Antibody mutations against a Clostridium perfringens head-tail adaptor protein

The target is the head-tail adaptor protein from Clostridium perfringens.

Target sequence: MRKINIGSLNKKIIIQRNNSINDNGIELDQWVNLYEKFANVKNSSYKKMEFLHEQGITSLQCNDFILRECDITYKDRIIFNNDIYDVKTEPVDLGNGFVLVTGVKLNG

Starting antibody Fv, with VH and VL each numbered sequentially: VH: QVQLQESGPGLVKPSETLSLTCTVSGFTDKYYDDHWVRQAPGKGLEWLGVIDSTGFTEYNTPFTSRLTISVDTSKNQFSLKLSSVTAADTAVYYCARVHGIGEGHWGQGTLVTVSS VL: EIVLTQSPDFQSVTPKEKVTITCRASQSISTSLHWYQQKPDQSPKLLIKHANQLASGIPSRFSGSGSGTDFTLTINSLEAEDAATYYCQQFNTPSPTFGQGTKLEIK

This is the structural model for those sequences.
């Protein structure tokens, strides 16, 4: 079981979900704000970056987000410091109502 | 329809513990944040603290030594205990449950008077 | 602690007028600000979320604007039922705070 620094949930993030709409048979993205949460935000370790690269994820920046449990899923994205991070992993249960998600920063 | 109802004694003696329970009905989501807010007569709103559905708490700084918030998810209830009360703790106490972004459900409030 | 200061504390207003209430934060809170309406003997009711988003079921005569430290609630064409006390509330920190309130009365 991982140790959690619970006193460090001091960064605000926005979790967005794609509420796709069908327009004449064409899916259009509609990203809507779902939650605002406080999180611990850390750059992903080199070992985790290497693992994600083996999964085909080649972004130069990945962040680990530790937050209180909610229904965040791999289809969601996180806005942090005006940057967009795609959630690329299933949420990891850290115990005591904490979860970890890894977000991959989008280029552009 | 979601409804919240505060319950507990309306009169508490100085130095004793104020104890309130909020009962929630008509709410089915697994994840939520439960808040206590109070309002002294003729005064503004004061946030006291929060407990989430998994038991994590955060208290407003002036209250950290006196305040305990708890949740009983099986009864759909959450509670407030404020110890060592004085006349300054006389207020209407509100409970609220929040899911997602800022769309909370508030109770009607209950007046608690601290008096000899 | 983030302090929210509202202006004015009290305003007597005529129906159909435009009313502006301000909320100033002691430090930047981005857009993490809600506006609540509280009528006498009632619990607070959410009007505006995230500085400028109208809450569900709220009439379009209410609007919000601002970011950072300066925020505004506007009521376009005041109605009699809008007589109430209005509070801003920040949620940029785990310990939210409220402004002191602005009471609107009908002339």
């Amino acid at each position: 079981m991982r140790k959690i620094n619970i006193g460090s949930l001091n960064k605000k993030i926005i979790i967005q979900r794609n509420n796709s709409i069908n327009d004449n048979g064409i899916e259009l993205d509609q990203w809507v704000n779902l939650y605002e949460k406080f999180a611990n935000v850390k750059n992903s370790s080199y070992k985790k970056m290497e693992f994600l690269h083996e999964q085909g994820i080649t972004s130069l920046q990945c962040n680990d987000f530790i937050l209180r449990e909610c229904d965040i899923t791999y289809k969601d994205r996180i806005i942090f410091n005006n940057d967009i991070y795609d959630v690329k992993t299933e949420p990891v249960d850290l115990g005591n109502g904490f979860v970890l998600v890894t977000g991959v920063k989008l280029n552009g | 329809q979601v409804q919240l109802q505060e319950s507990g004694p309306g009169l508490v003696k100085p130095s004793e513990t104020l104890s309130l329970t909020c009962t929630v009905s008509g709410f089915t989501d697994k994840y939520y944040d439960d808040h206590w807010v109070r309002q002294a007569p003729g005064k503004g709103l004061e946030w006291l603290g929060v407990i989430d559905s998994t038991g994590f708490t955060e208290y407003n700084t002036p209250f950290t030594s006196r305040l305990t918030i708890s949740v009983d998810t099986s009864k759909n209830q959450f509670s407030l205990k404020l110890s060592s009360v004085t006349a300054a703790d006389t207020a209407v106490y509100y409970c609220a449950r929040v899911h997602g972004i800022g769309e909370g459900h508030w109770g009607q409030g209950t007046l608690v008077t601290v008096s000899s | 602690e983030i302090v929210l200061t509202q202006s004015p504390d009290f305003q007597s207003v005529t129906p159909k007028e435009k009313v502006t209430i301000t909320c100033r934060a002691s430090q930047s809170i981005s857009t993490s600000l809600h506006w609540y309406q509280q009528k006498p003997d009632q619990s607070p009711k959410l009007l505006i979320k995230h500085a400028n988003q109208l809450a569900s079921g709220i009439p379009s005569r209410f609007s919000g604007s601002g970011s950072g430290t300066d925020f505004t609630l506007t009521i376009n064409s005041l109605e009699a039922e809008d007589a109430a006390t209005y509070y801003c509330q920040q949620f940029n920190t785990p310990s939210p705070t409220f402004g002191q309130g602005t009471k609107l009365e009908i002339k």

All structures and binding effects described here are computed, and none has been measured.

The first candidate carries VH T54H, in CDR-H2, where Thr54 hydrogen-bonds to target Arg68. Predicted binding is essentially unaffected. The histidine bonds to target Glu69 instead and rests against Glu69 and Gly97, apparently trading one polar contact for another without net benefit. The starting design is retained.

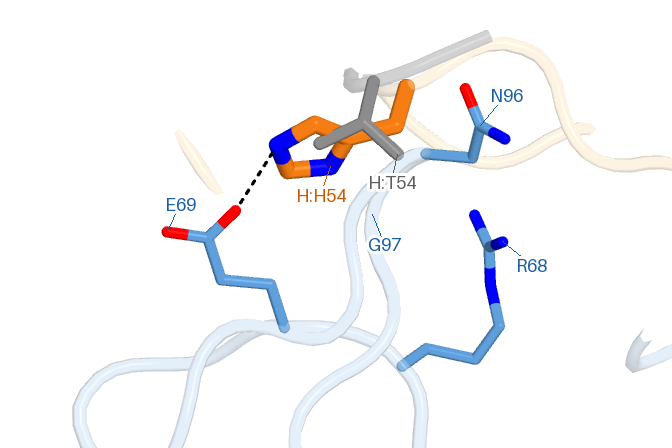
VH T54H, with the old side chain gray, the new one orange, and target Arg68, Glu69, Asn96 and Gly97 blue. Here and below, any dashes link polar atoms that lie close in one sampled model; the text goes by what most predictions agree on, which may be fewer bonds.

VL P94R replaces a CDR-L3 proline that lies against target Phe38. The modelled complex is likely tighter than with the starting design. Arginine keeps that contact, reaches target Ile6 and Gly7, and hydrogen-bonds to the backbone of Ile6 and Leu9. Its length probably lets it deliver hydrogen-bond donors to exposed carbonyls, which proline cannot do. This becomes the best design so far.

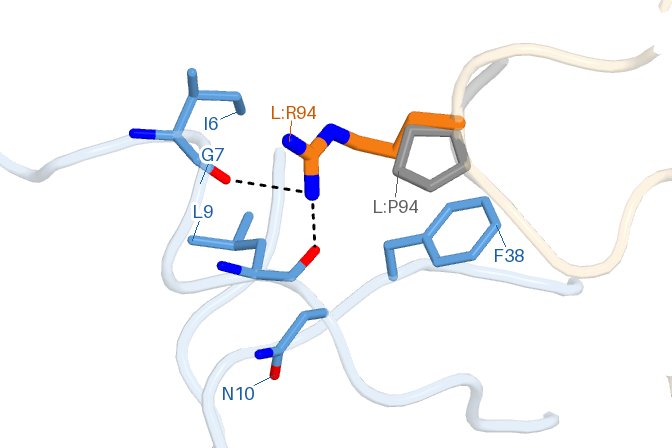
VL P94R beside target Ile6, Gly7, Leu9 and Phe38.

With VL Arg94 in place, VH T54H again removes the threonine that bonds to target Arg68. The complex is predicted to form less readily. Histidine makes the same contacts with target Glu69 and Gly97 as before, so these do not explain why the exchange now carries a cost. Thr54 stays.

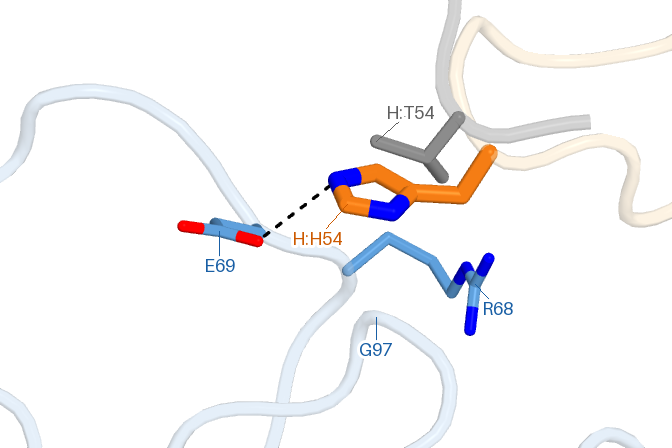
VH T54H beside target Arg68, Glu69 and Gly97.

VH G100F puts a ring on a CDR-H3 glycine that only grazes target Leu34, Tyr35 and Glu36. The result is a large loss in predicted affinity. Phenylalanine meets Leu34 and Tyr35, but neighbouring VH Ile101 loses its contact with target Asn33. Glycine's small size or backbone freedom probably lets the loop settle along this target strand, and it is kept.

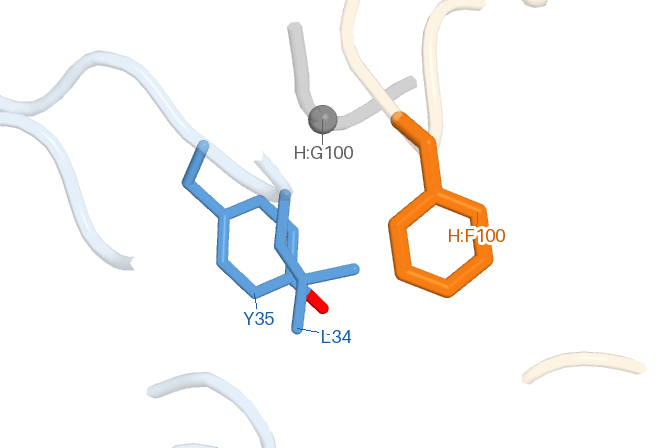
VH G100F beside target Leu34 and Tyr35.

Next comes VL R94E, which reverses the charge of the residue that bonds to the target backbone at Ile6 and Leu9. Predicted binding is greatly diminished. No reliable pose emerges, but a plausible reason is that glutamate cannot donate hydrogen bonds to carbonyl oxygens and would tend to repel them.

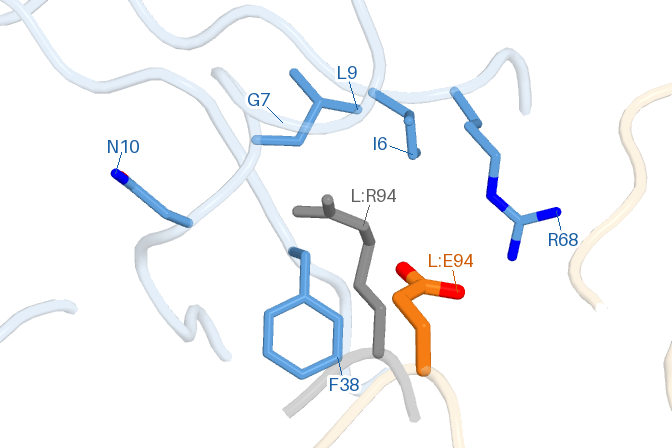
VL R94E with target Ile6, Gly7, Leu9, Phe38 and Arg68.

VH Y31M changes a CDR-H1 tyrosine that hydrogen-bonds to target Glu69 and lies along the loop of Glu69, Cys70 and Asp71. The complex is expected to be much looser than with the best design so far. The candidate cannot be placed on the target with confidence. Methionine has neither the flat ring nor the hydroxyl, and either loss could matter.

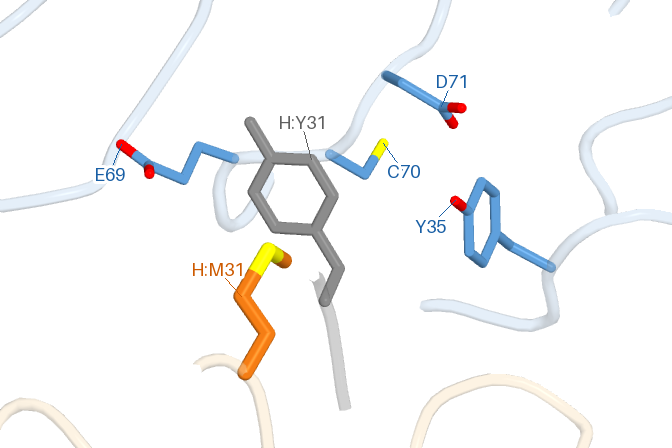
VH Y31M with target Tyr35, Glu69, Cys70 and Asp71.

VH Y31K exchanges the same tyrosine, with its contacts from target Glu69 to Asp71, for lysine. The complex is predicted to form far less readily, and its geometry is uncertain. Although this target loop is acidic, a flexible positive side chain seems a poor substitute for tyrosine's shape and hydrogen bond.

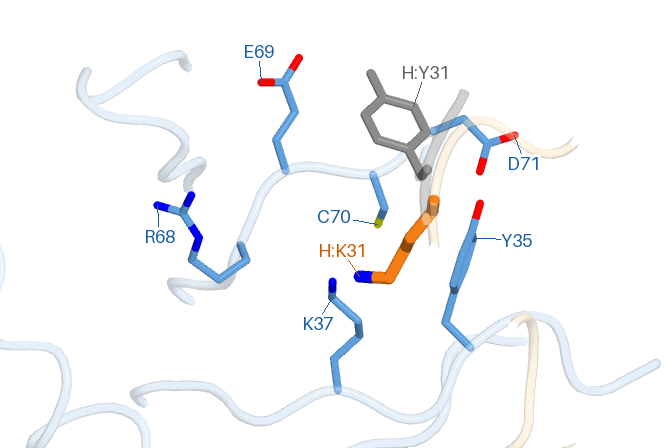
VH Y31K laid onto the earlier design's pose, near target Glu69, Cys70 and Asp71.

VH I101Y alters a CDR-H3 isoleucine that touches target Asn33 through Glu36 and shares a backbone hydrogen bond with Leu34. The candidate shows a gain in predicted affinity. Tyrosine keeps that bond and the Asn33 and Glu36 contacts, gives up packing against Leu34 and Tyr35, and reaches target Ile14. VH Gly100 also gains a backbone-to-backbone hydrogen bond with target Glu36. The longer reach and better pairing with the strand may both help. Tyr101 joins VL Arg94 in the best design so far.

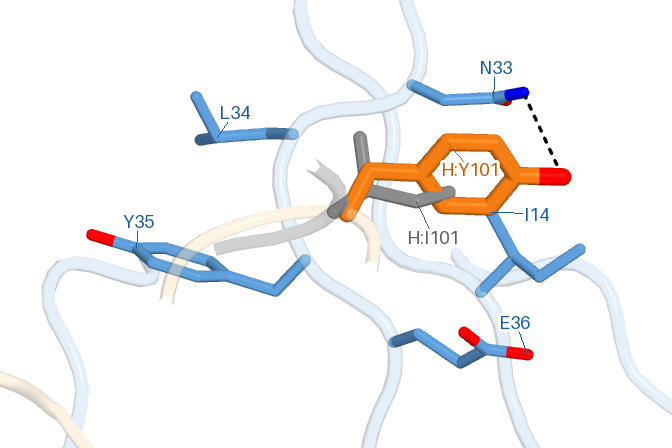
VH I101Y beside target Ile14, Asn33, Leu34, Tyr35 and Glu36.

VL R94F substitutes an aromatic ring for the arginine that touches target Ile6, Gly7 and Phe38 and bonds to the nearby backbone. Computed binding is sharply reduced. Phenylalanine sits against target Ile6, Leu9 and Phe38 but makes no hydrogen bonds. Hydrophobic contact apparently cannot replace them, and the rigid ring may also fit awkwardly.

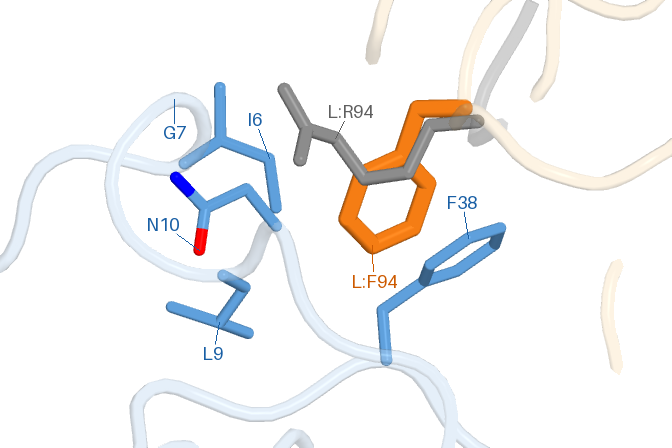
VL R94F beside target Ile6, Gly7, Leu9 and Phe38.

VH Y31K returns, now alongside VH Tyr101, and again replaces the tyrosine bonded to target Glu69. The modelled complex is likely far looser than with the best design so far. Once more there is no dependable pose, suggesting that the gain in CDR-H3 does not make Tyr31 dispensable.

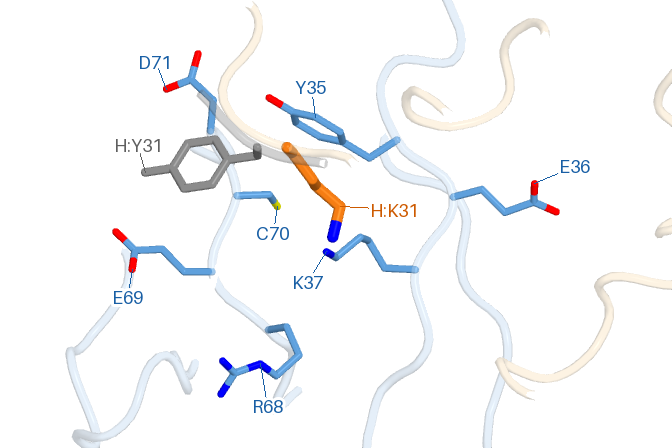
VH Y31K laid onto the earlier design's pose, near target Tyr35, Arg68, Glu69, Cys70 and Asp71.

VL R94Q puts a neutral amide where arginine bonds to the backbone of target Ile6 and Leu9. With this mutation, the complex is expected to form less readily. Glutamine retains only the contact with target Phe38. It can donate hydrogen bonds, but it is probably too short to deliver them here.

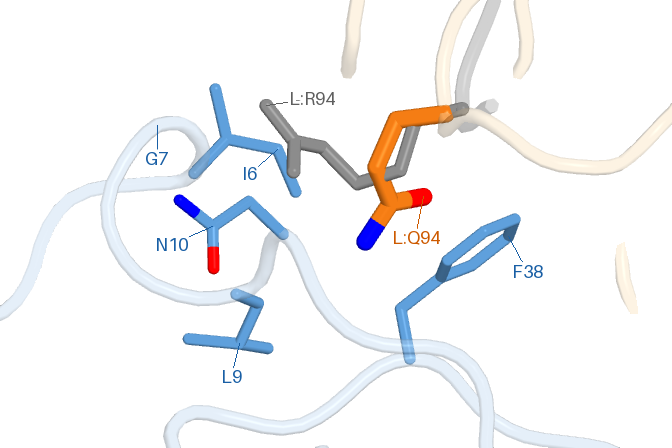
VL R94Q beside target Ile6, Gly7, Leu9 and Phe38.

VH D52K replaces the CDR-H2 aspartate that forms a salt bridge with target Arg68. Predicted affinity falls steeply. No trustworthy arrangement of the complex is found. The likely cause is electrostatic, since lysine removes the bridge and would set a positive charge beside the target's arginine.

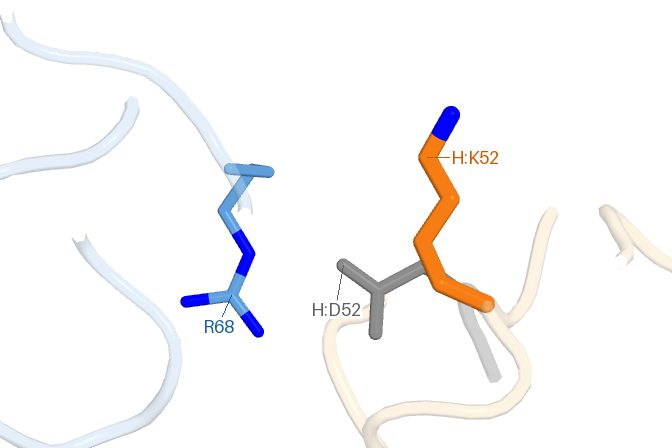
VH D52K laid onto the earlier design's pose, near target Arg68.

VL R94E is now examined with VH Tyr101 present, again removing the arginine that spans target Ile6, Gly7, Leu9 and Phe38. Modelled binding is greatly weakened. This time a pose is available: glutamate touches only Phe38, and VH Phe56 loses its contact with target Phe98. Besides forfeiting the backbone bonds, the mutation seems to disturb a contact made by the other chain.

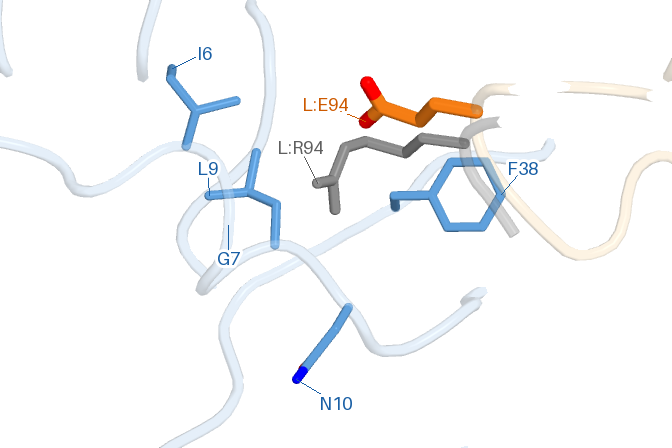
VL R94E beside target Ile6, Gly7, Leu9 and Phe38.

VL R94L offers a branched hydrophobic side chain in place of the same backbone-bonded arginine. The complex is predicted to be looser than with the best design so far. Leucine touches target Ile6 and Phe38 but cannot supply the hydrogen bonds, which probably accounts for the loss. The penalty is smaller than with phenylalanine, perhaps because leucine is easier to accommodate.

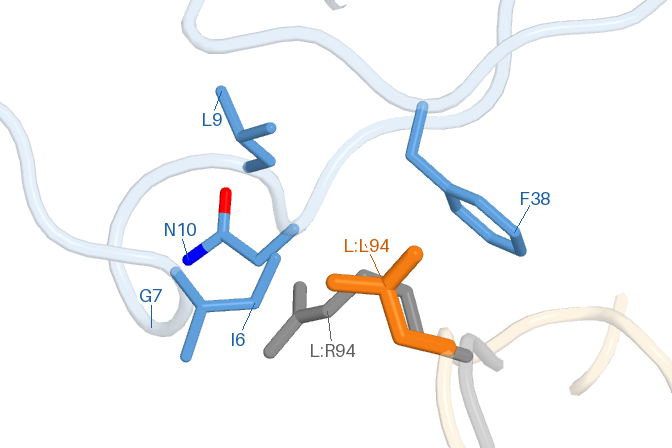
VL R94L beside target Ile6, Gly7, Leu9 and Phe38.

VH Y101R changes the tyrosine that rests against target Ile14, Asn33 and Glu36 and pairs with the backbone of Leu34. The complex is expected to form far less readily. Its pose is too uncertain to assign contacts. Despite the nearby glutamate, this site seems to prefer the uncharged bulk of tyrosine or isoleucine to a flexible, charged side chain.

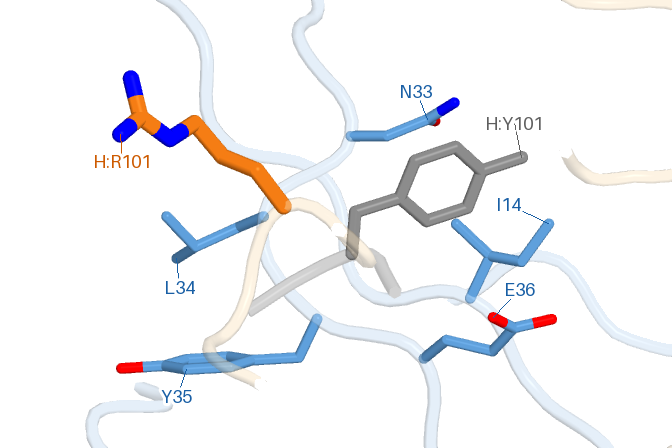
VH Y101R laid onto the earlier design's pose, near target Ile14, Asn33, Leu34 and Glu36.

The best design overall carries VL P94R and VH I101Y. It is predicted to bind far better than the starting design, with moderate confidence in the modelled interface.

Final sequence: VH: QVQLQESGPGLVKPSETLSLTCTVSGFTDKYYDDHWVRQAPGKGLEWLGVIDSTGFTEYNTPFTSRLTISVDTSKNQFSLKLSSVTAADTAVYYCARVHGYGEGHWGQGTLVTVSS VL: EIVLTQSPDFQSVTPKEKVTITCRASQSISTSLHWYQQKPDQSPKLLIKHANQLASGIPSRFSGSGSGTDFTLTINSLEAEDAATYYCQQFNTRSPTFGQGTKLEIK

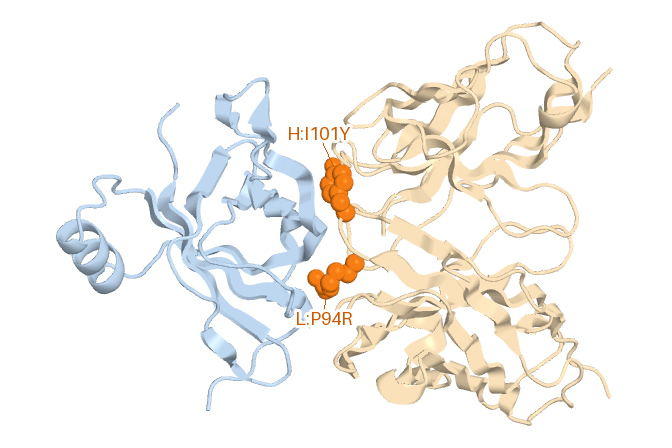
The whole final complex, with the target pale blue, the binder pale orange, and the side chains that differ from the start as orange spheres.

The predictions favor a long hydrogen-bond donor at VL 94, where arginine reaches the target backbone at Ile6 and Leu9 while touching Phe38. In CDR-H3, they favor glycine at VH 100 and tyrosine at VH 101, whose backbones pair with the target strand at Glu36 and Leu34 while the ring reaches Ile14. They also favor the ring and hydroxyl of VH Tyr31 along the target's Glu69 to Asp71 loop, and acidic VH Asp52 with small, polar Thr54 facing target Arg68. VH Phe56 and VL Ser32, His50 and Phe91 make further contacts, but their preferences are untested.

The predictions argue against reversing the charge at VH 52 or VL 94, adding a bulky ring at VH 100, and replacing VL Arg94 with a shorter or hydrophobic side chain. Histidine at VH 54 is neutral at best. Methionine or lysine at VH 31 and arginine at VH 101 are strongly disfavored, so an acidic neighbour on the target is not enough reason to trade a well-fitted tyrosine for a positive charge.